Scientist: The target is bacterial octaprenyl diphosphate synthase: MNEALNAYLAEKKEWFDDQLPKLFDHASITPKLKNSMLYSIKAGGKRIRPILLFATLHSFGRDEKLGLKTALGLEMIHTYSLIHDDLPAMDNDTLRRGQPTNHVVYGDGTAVLAGDGLLTAAFQMVADDQRLDAAVRVALIGMLAKQQVRRVW
The starting minibinder is: MTIEELKKLFREAIRKLVENWKPVPKPSEINPKDDNVFDIVDVVDLLIDENEDKNDPDDLYDFFEEILLQLQMAAVIFGVPPPEKLEKKKSS

Modelled complex:
């Protein structure tokens, strides 16, 4: 019964994952930092946040592409929180989903900066989304920011 | 509260959140013959089931709150009016 839905979700996950290799091609960042950020976001799992956004848009008759930049921003924030949670000063985890954590591969300092970079880039992603009106982008940025403040507490 | 009670409350919250959402008129994208047109509650239920490692009620509650926020972001994207004003409890 859920086969069609599962197939849809798997298709959207694959489509989303295909966006990730080019994510920072035009960013003015060092190769080491860029590689650290990409390492963690490409290593992500089920993409629940992107997939939910796409499925919601589809369920209400809208093109999933309208949500792509917002979905990328959501996943960047998610990835940022995982990098920082894994740090030695936090959970001190050396593996996540069977792979070495960011700080194991790139060192603690680079991992801190990669998380910071992902968080900052998430807001830029939404701010630069030319498919959306400026007022919509402002609203989305506000919602993302509010979510991050609550998450700390 | 039990996990099942929490899931029921969450489904009710989703239904209330989306009750006034309507597809913008573009009928070809909501064609009933399209097998990919899914009830958003069914989508969320499937995502909950695939996250069975969230069996702590507090963690599951936090996950549900995040899902509700993401649904609100979708509404903002499609140009649906801002979420209805919540009836505030009279505080003070």
């Amino acid at each position: 019964m859920n086969e069609a839905l599962n197939a849809y979700l798997a298709e959207k996950k694959e489509w989303f994952d295909d966006q990730l290799p080019k994510l920072f091609d035009h960013a003015s960042i060092t190769p080491k930092l860029k590689n650290s950020m990409l390492y963690s976001i490409k290593a992500g799992g089920k993409r629940i946040r992107p997939i939910l956004l796409f499925a919601t848009l589809h369920s209400f008759g809208r093109d999933e592409k309208l949500g792509l930049k917002t979905a990328l921003g959501l996943e960047m924030i998610h990835t940022y929180s995982l990098i920082h949670d894994d740090l030695p000063a936090m959970d001190n985890d050396t593996l996540r989903r069977g792979q070495p954590t960011n700080h194991v591969v790139y060192g603690d300092g680079t991992a801190v900066l990669a998380g910071d970079g992902l968080l900052t880039a998430a807001f830029q992603m939404v701010a630069d989304d030319q498919r959306l009106d400026a007022a919509v982008r402002v609203a989305l940025i506000g919602m993302l920011a509010k979510q991050q403040v609550r998450r700390v507490w | 509260m039990t996990i099942e009670e929490l899931k029921k409350l969450f489904r009710e919250a989703i239904r209330k959140l989306v009750e006034n959402w309507k597809p913008v008129p573009k009928p070809s994208e909501i064609n009933p013959k399209d097998d990919n047109v899914f009830d958003i509650v069914d989508v969320v239920d499937l995502l909950i089931d695939e996250n069975e490692d969230k069996n702590d009620p507090d963690d599951l509650y936090d996950f549900f709150e995040e899902i509700l926020l993401q649904l609100q972001m979708a509404a903002v994207i499609f140009g649906v009016p801002p979420p209805e004003k919540l009836e505030k409890k009279k505080s003070s």

Colleague: All structures and binding outcomes here come from computational predictions, not measurements.

Scientist: Binder D35 has no steady contact, M73 touches target L74, L140, M143 and L144, and V76 touches target V136 and L140. Is D35M+M73I+V76Y predicted to bind weaker or stronger?

Colleague: Probably neither, so the start remains the baseline. I73 trades target L144 for L53, Y76 meets target A139, L140 and M143, and M35 stays unengaged. Similar hydrophobic contacts may simply replace the old ones.

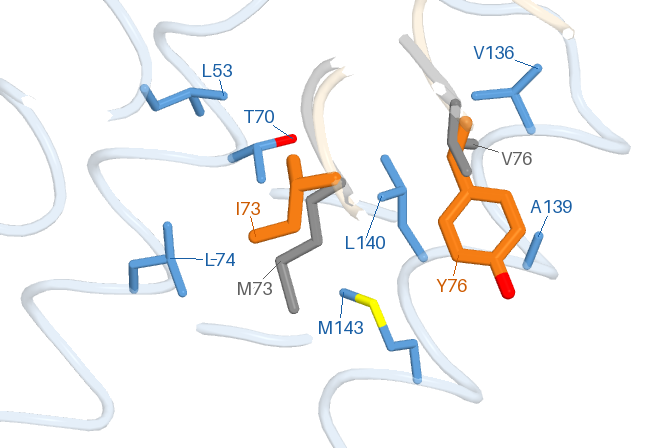
M73I and V76Y near target L53, L74, L140 and M143, with old side chains gray, new ones orange and target residues blue. Dashes in these pictures mark polar contacts in a single prediction; only those that persist from model to model count as bonds in the text.

Scientist: Binder L46 rests on target L5 and L9, and V76 on target V136 and L140. What happens to predicted affinity with L46M+V76L?

Colleague: Predicted affinity falls. M46 adds target N6, and L76 exchanges target V136 for A139 and M143. These contacts don't explain the loss.

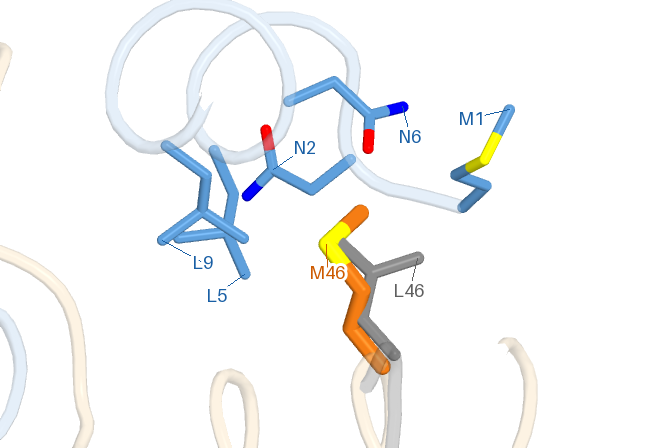
L46M beside target L5, N6 and L9.

Scientist: Binder F63, I67 and L71 touch target I48, L52 and T56, respectively. Would F63Y+I67A+L71N make modelled binding worse or better?

Colleague: Far worse, by prediction, and the complex cannot be placed reliably. Shrinking one hydrophobic side chain and making others more polar may undermine the interface or the binder's fold.

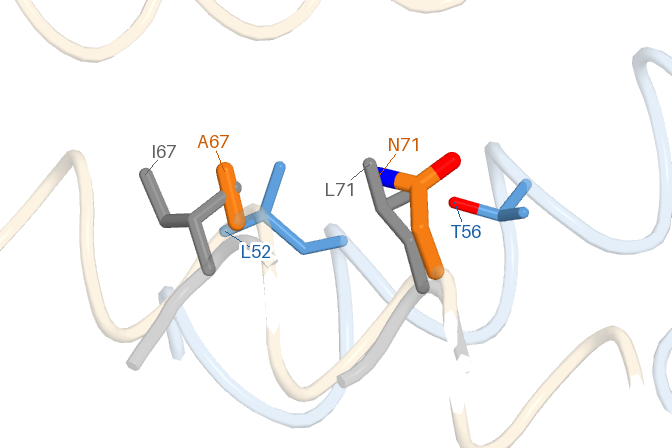
L71N and I67A with target L52 and T56.

Scientist: Binder P23 touches target F60, F38 lies against target A4, L5 and Y8, and F78 against target F60 and R62. What does P23L+F38M+F78M do to computed binding?

Colleague: Nothing notable is predicted, and the baseline stands. L23 and M38 disengage, while M78 keeps its partners and adds target L57. That may compensate, or the lost contacts may matter little.

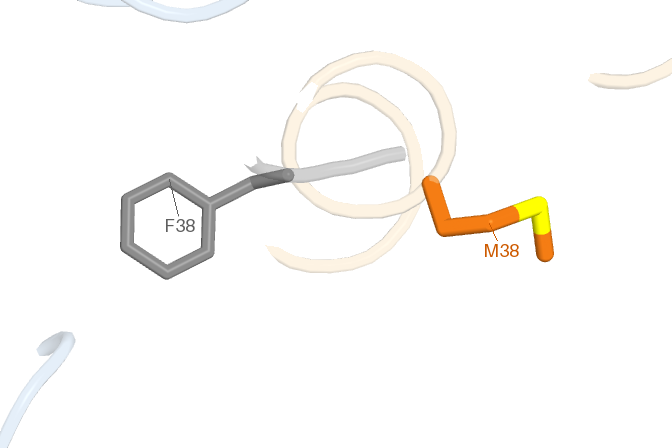
F38M, with the old binder overlaid on the new pose and no target residue close enough to draw.

Scientist: Binder L46 touches target L5 and L9, E66 forms a salt bridge with target R49, and A74 touches target T56. Is L46R+E66D+A74S expected to bind weaker or stronger?

Colleague: It is predicted to be about the same, so it isn't kept. R46 loses target L5 but hydrogen-bonds to N6. D66 pairs with target R49 and R151 and hydrogen-bonds to Q147, while S74 stays on target T56. Polar gains may offset lost packing.

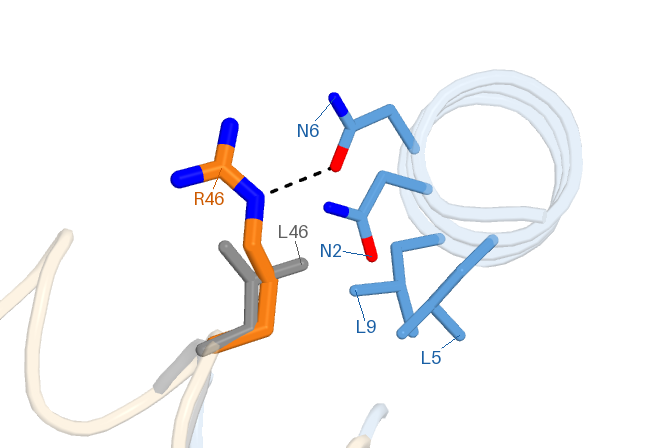
R46 from L46R near target L5, N6 and L9.

Scientist: Binder I40 sits on target T56, and N51 grazes target K46 and I48. How does modelled affinity respond to I40S+N51V?

Colleague: It is predicted to drop. S40 only brushes target N2, and V51 has no lasting contact. New salt bridges to target K46 apparently cannot replace the isoleucine's packing, though either substitution could be responsible.

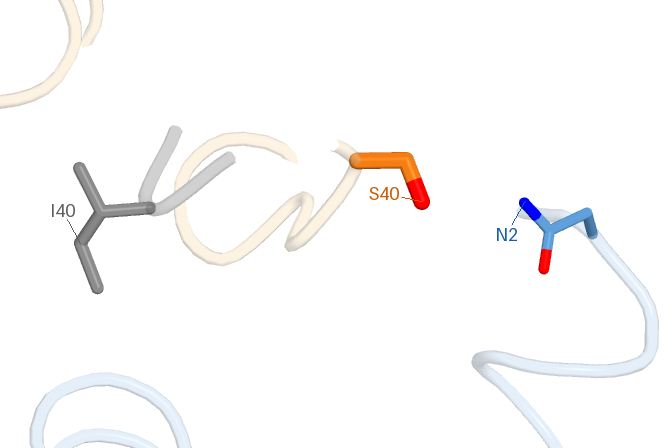
I40S near target N2, with the old binder overlaid on the new pose.

Scientist: Binder P25 has no steady partner, M73 touches target L74, L140, M143 and L144, and F78 touches target F60 and R62. Is P25L+M73I+F78M worse or better?

Colleague: Better, in the prediction, and it becomes the baseline. L25 reaches target F60, I73 settles on target L53 and L74, and M78 adds target L57. Leucine against an aromatic ring plausibly helps, since the other two substitutions appeared in neutral variants, but none is tested alone.

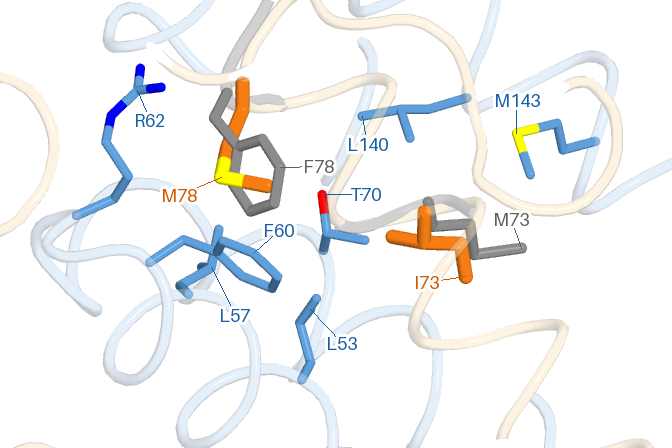
M73I and F78M among target L53, L57, F60 and R62.

Scientist: Binder V37 skims target H58 and S59, and E66 pairs with target R49. What does V37D+E66D do?

Colleague: It strengthens predicted binding, and both carry forward. D37 only grazes target H58, while D66 keeps the salt bridge. The shorter acid may fit better, but it also appeared in a neutral variant, so the cause is unclear.

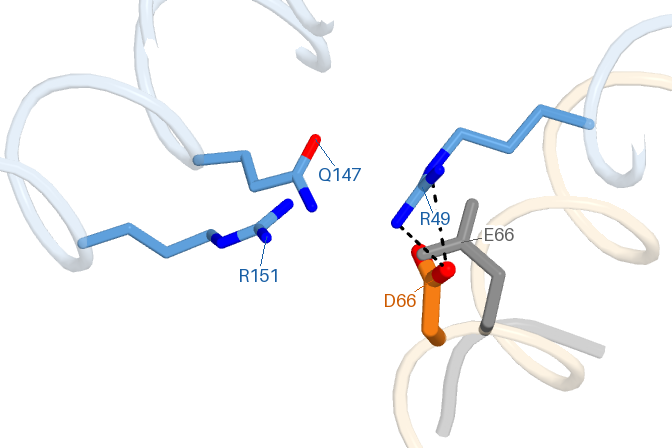
E66D near target R49, Q147 and R151.

Scientist: Binder E29 forms a salt bridge with target R62, and V43 touches target L5 and A55. Is E29W+V43H predicted to bind weaker or stronger?

Colleague: Weaker, the prediction says. W29 loses the bridge, and H43 lies among target L5, L9, I51, L52 and A55. The missing charge pair or a polar ring in hydrophobic surroundings could be costly.

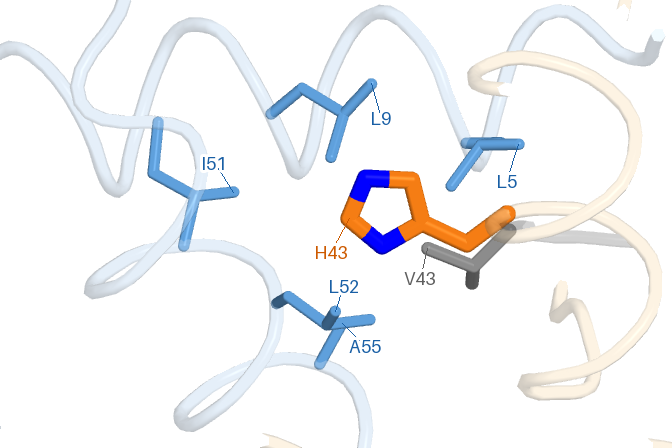
V43H among target L5, L9, I51, L52 and A55.

Scientist: Binder I40 touches target T56, L46 covers target L5 and L9, and L47 covers target I48 and L52. What happens to computed affinity with I40S+L46F+L47E?

Colleague: Predicted affinity falls sharply, and the binder shifts position. S40 detaches, F46 keeps only target L9, and E47 just brushes target K46. Serine and glutamate probably suit this hydrophobic surface poorly.

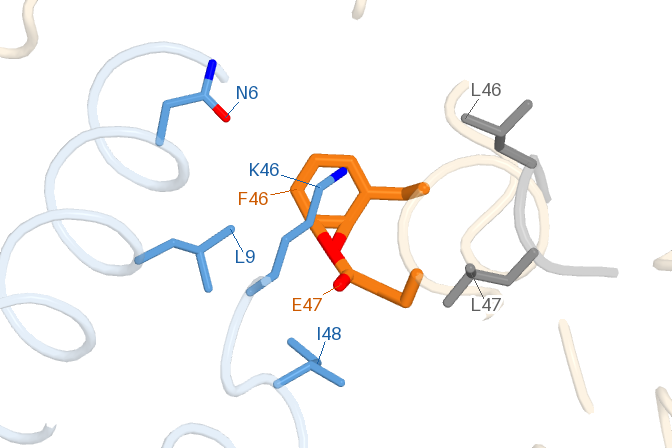
L46F and L47E near target L9, K46 and I48, with the old binder overlaid on the new pose.

Scientist: Binder V18 touches target F60, N51 grazes target K46 and I48, and M78 meets target L57, F60 and R62. Would V18I+N51Y+M78W be worse or better?

Colleague: Much worse, as modelled. I18 and W78 keep the same partners, and Y51 has none. Packing on target T56, I48 and L52 is lost elsewhere, so the added bulk may disturb the fit.

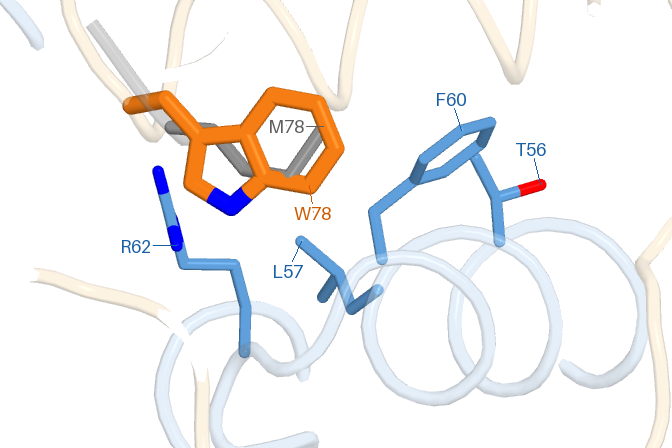
M78W beside target L57, F60 and R62.

Scientist: On the binder's second helix, D42 grazes target L5 and V44 grazes target L52. Binder I73 touches target L74. What does D42L+V44G+I73M do?

Colleague: It weakens predicted binding, although L42 meets target M1 and L5, and M73 regains target L140, M143 and L144. G44 loses contact, and glycine may destabilize that helix.

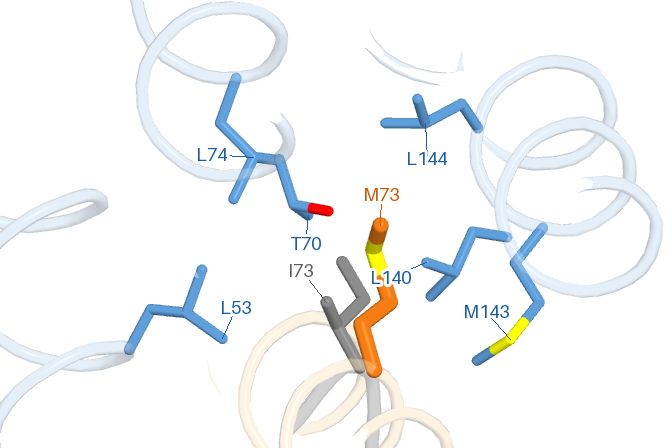
I73M among target L74, L140, M143 and L144.

Scientist: Binder P23 now has no steady contact, F38 touches target L5, Y8, A55 and H58, and V43 touches target L5 and A55. Is P23A+F38V+V43I expected to bind weaker or stronger?

Colleague: Stronger, by prediction, giving a new baseline. A23 stays unengaged, V38 keeps target L5 and Y8, and I43 adds target Y8 and L9. Binder D37 also gains a hydrogen bond to target H58. Isoleucine may fill the hydrophobic patch better, though the three share the credit.

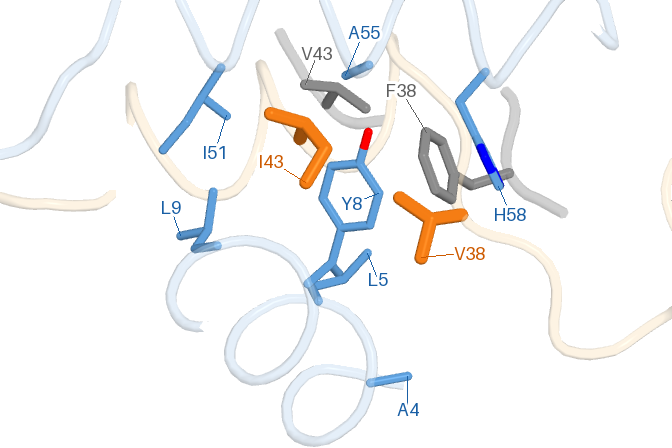
F38V and V43I near target L5, Y8, L9 and A55.

Scientist: Binder W21 touches target T56 and F60, L25 touches target F60, and N31 skims target S59 through G61. Where does modelled affinity go with W21V+L25V+N31Y?

Colleague: Far down, by prediction. V21 retains only target F60, V25 moves to target R62, and Y31 meets target G61. Two smaller side chains probably cover the area around F60 less well.

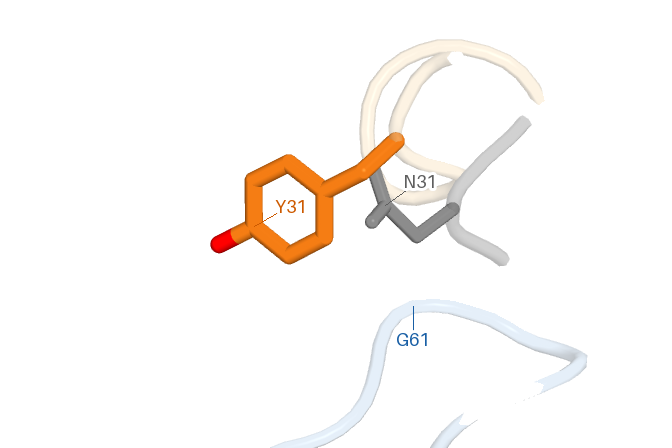
N31Y beside target G61, with the old binder overlaid on the new pose.

Scientist: Binder L69 touches target Q147, and V76 touches target L140 and M143. Is L69Y+V76K worse or better?

Colleague: It is predicted to be worse. Y69 adds a hydrogen bond to the backbone of target M143, but K76 lies against target A139, L140 and M143, where a charge may be unwelcome.

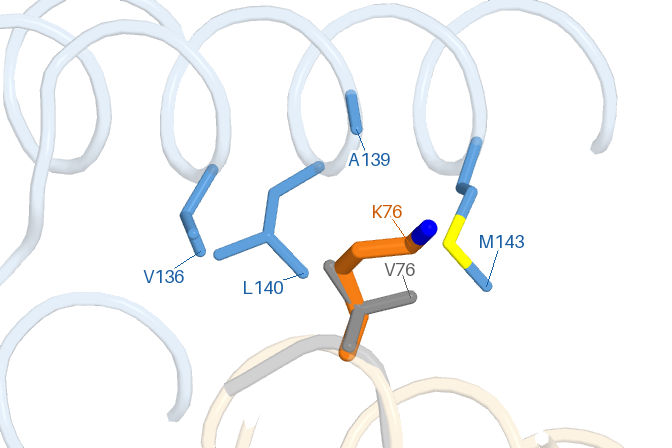
V76K near target A139, L140 and M143.

Scientist: Which design is best overall?

Colleague: The one carrying P23A+P25L+V37D+F38V+V43I+E66D+M73I+F78M. It is predicted to bind far better than the start, with a confidently modelled interface: MTIEELKKLFREAIRKLVENWKAVLKPSEINPKDDNDVDIVDIVDLLIDENEDKNDPDDLYDFFEDILLQLQIAAVIMGVPPPEKLEKKKSS

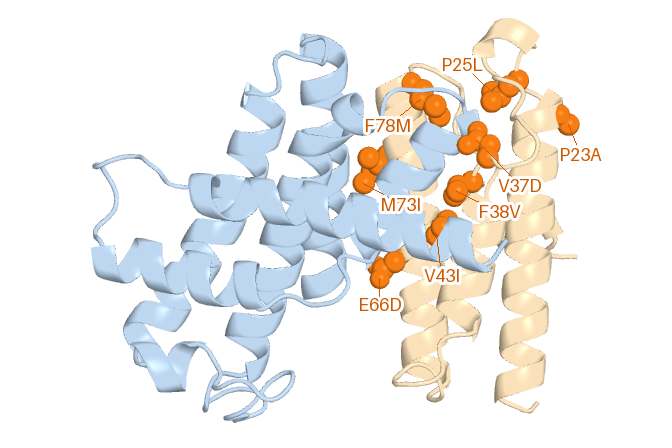
The final complex, with the target pale blue, the binder pale orange and side chains that differ from the start as orange spheres.

Scientist: What does this target want from a binder?

Colleague: The predictions favor broad hydrophobic packing. Binder I40, I43, L46 and L47 cover target L5, L9, I48, L52 and A55. Binder F63, I67, L71, I73, V76, I77 and M78 extend that cover from target I48 to L57, L74, L140 and M143, while binder W21 and L25 shield target F60. Polar partners suit the rest: an acid at binder 66 for target R49, binder E50 for target K46, and binder D37 for target H58.

The predictions mostly disfavor variants with polar or charged residues at binder 40, 43, 47, 71 or 76, smaller ones at 21, 25 or 67, glycine at 44, or tryptophan at 78. Each of those comes with other substitutions, so individual blame remains an inference, and extra contacts alone don't ensure stronger predicted binding.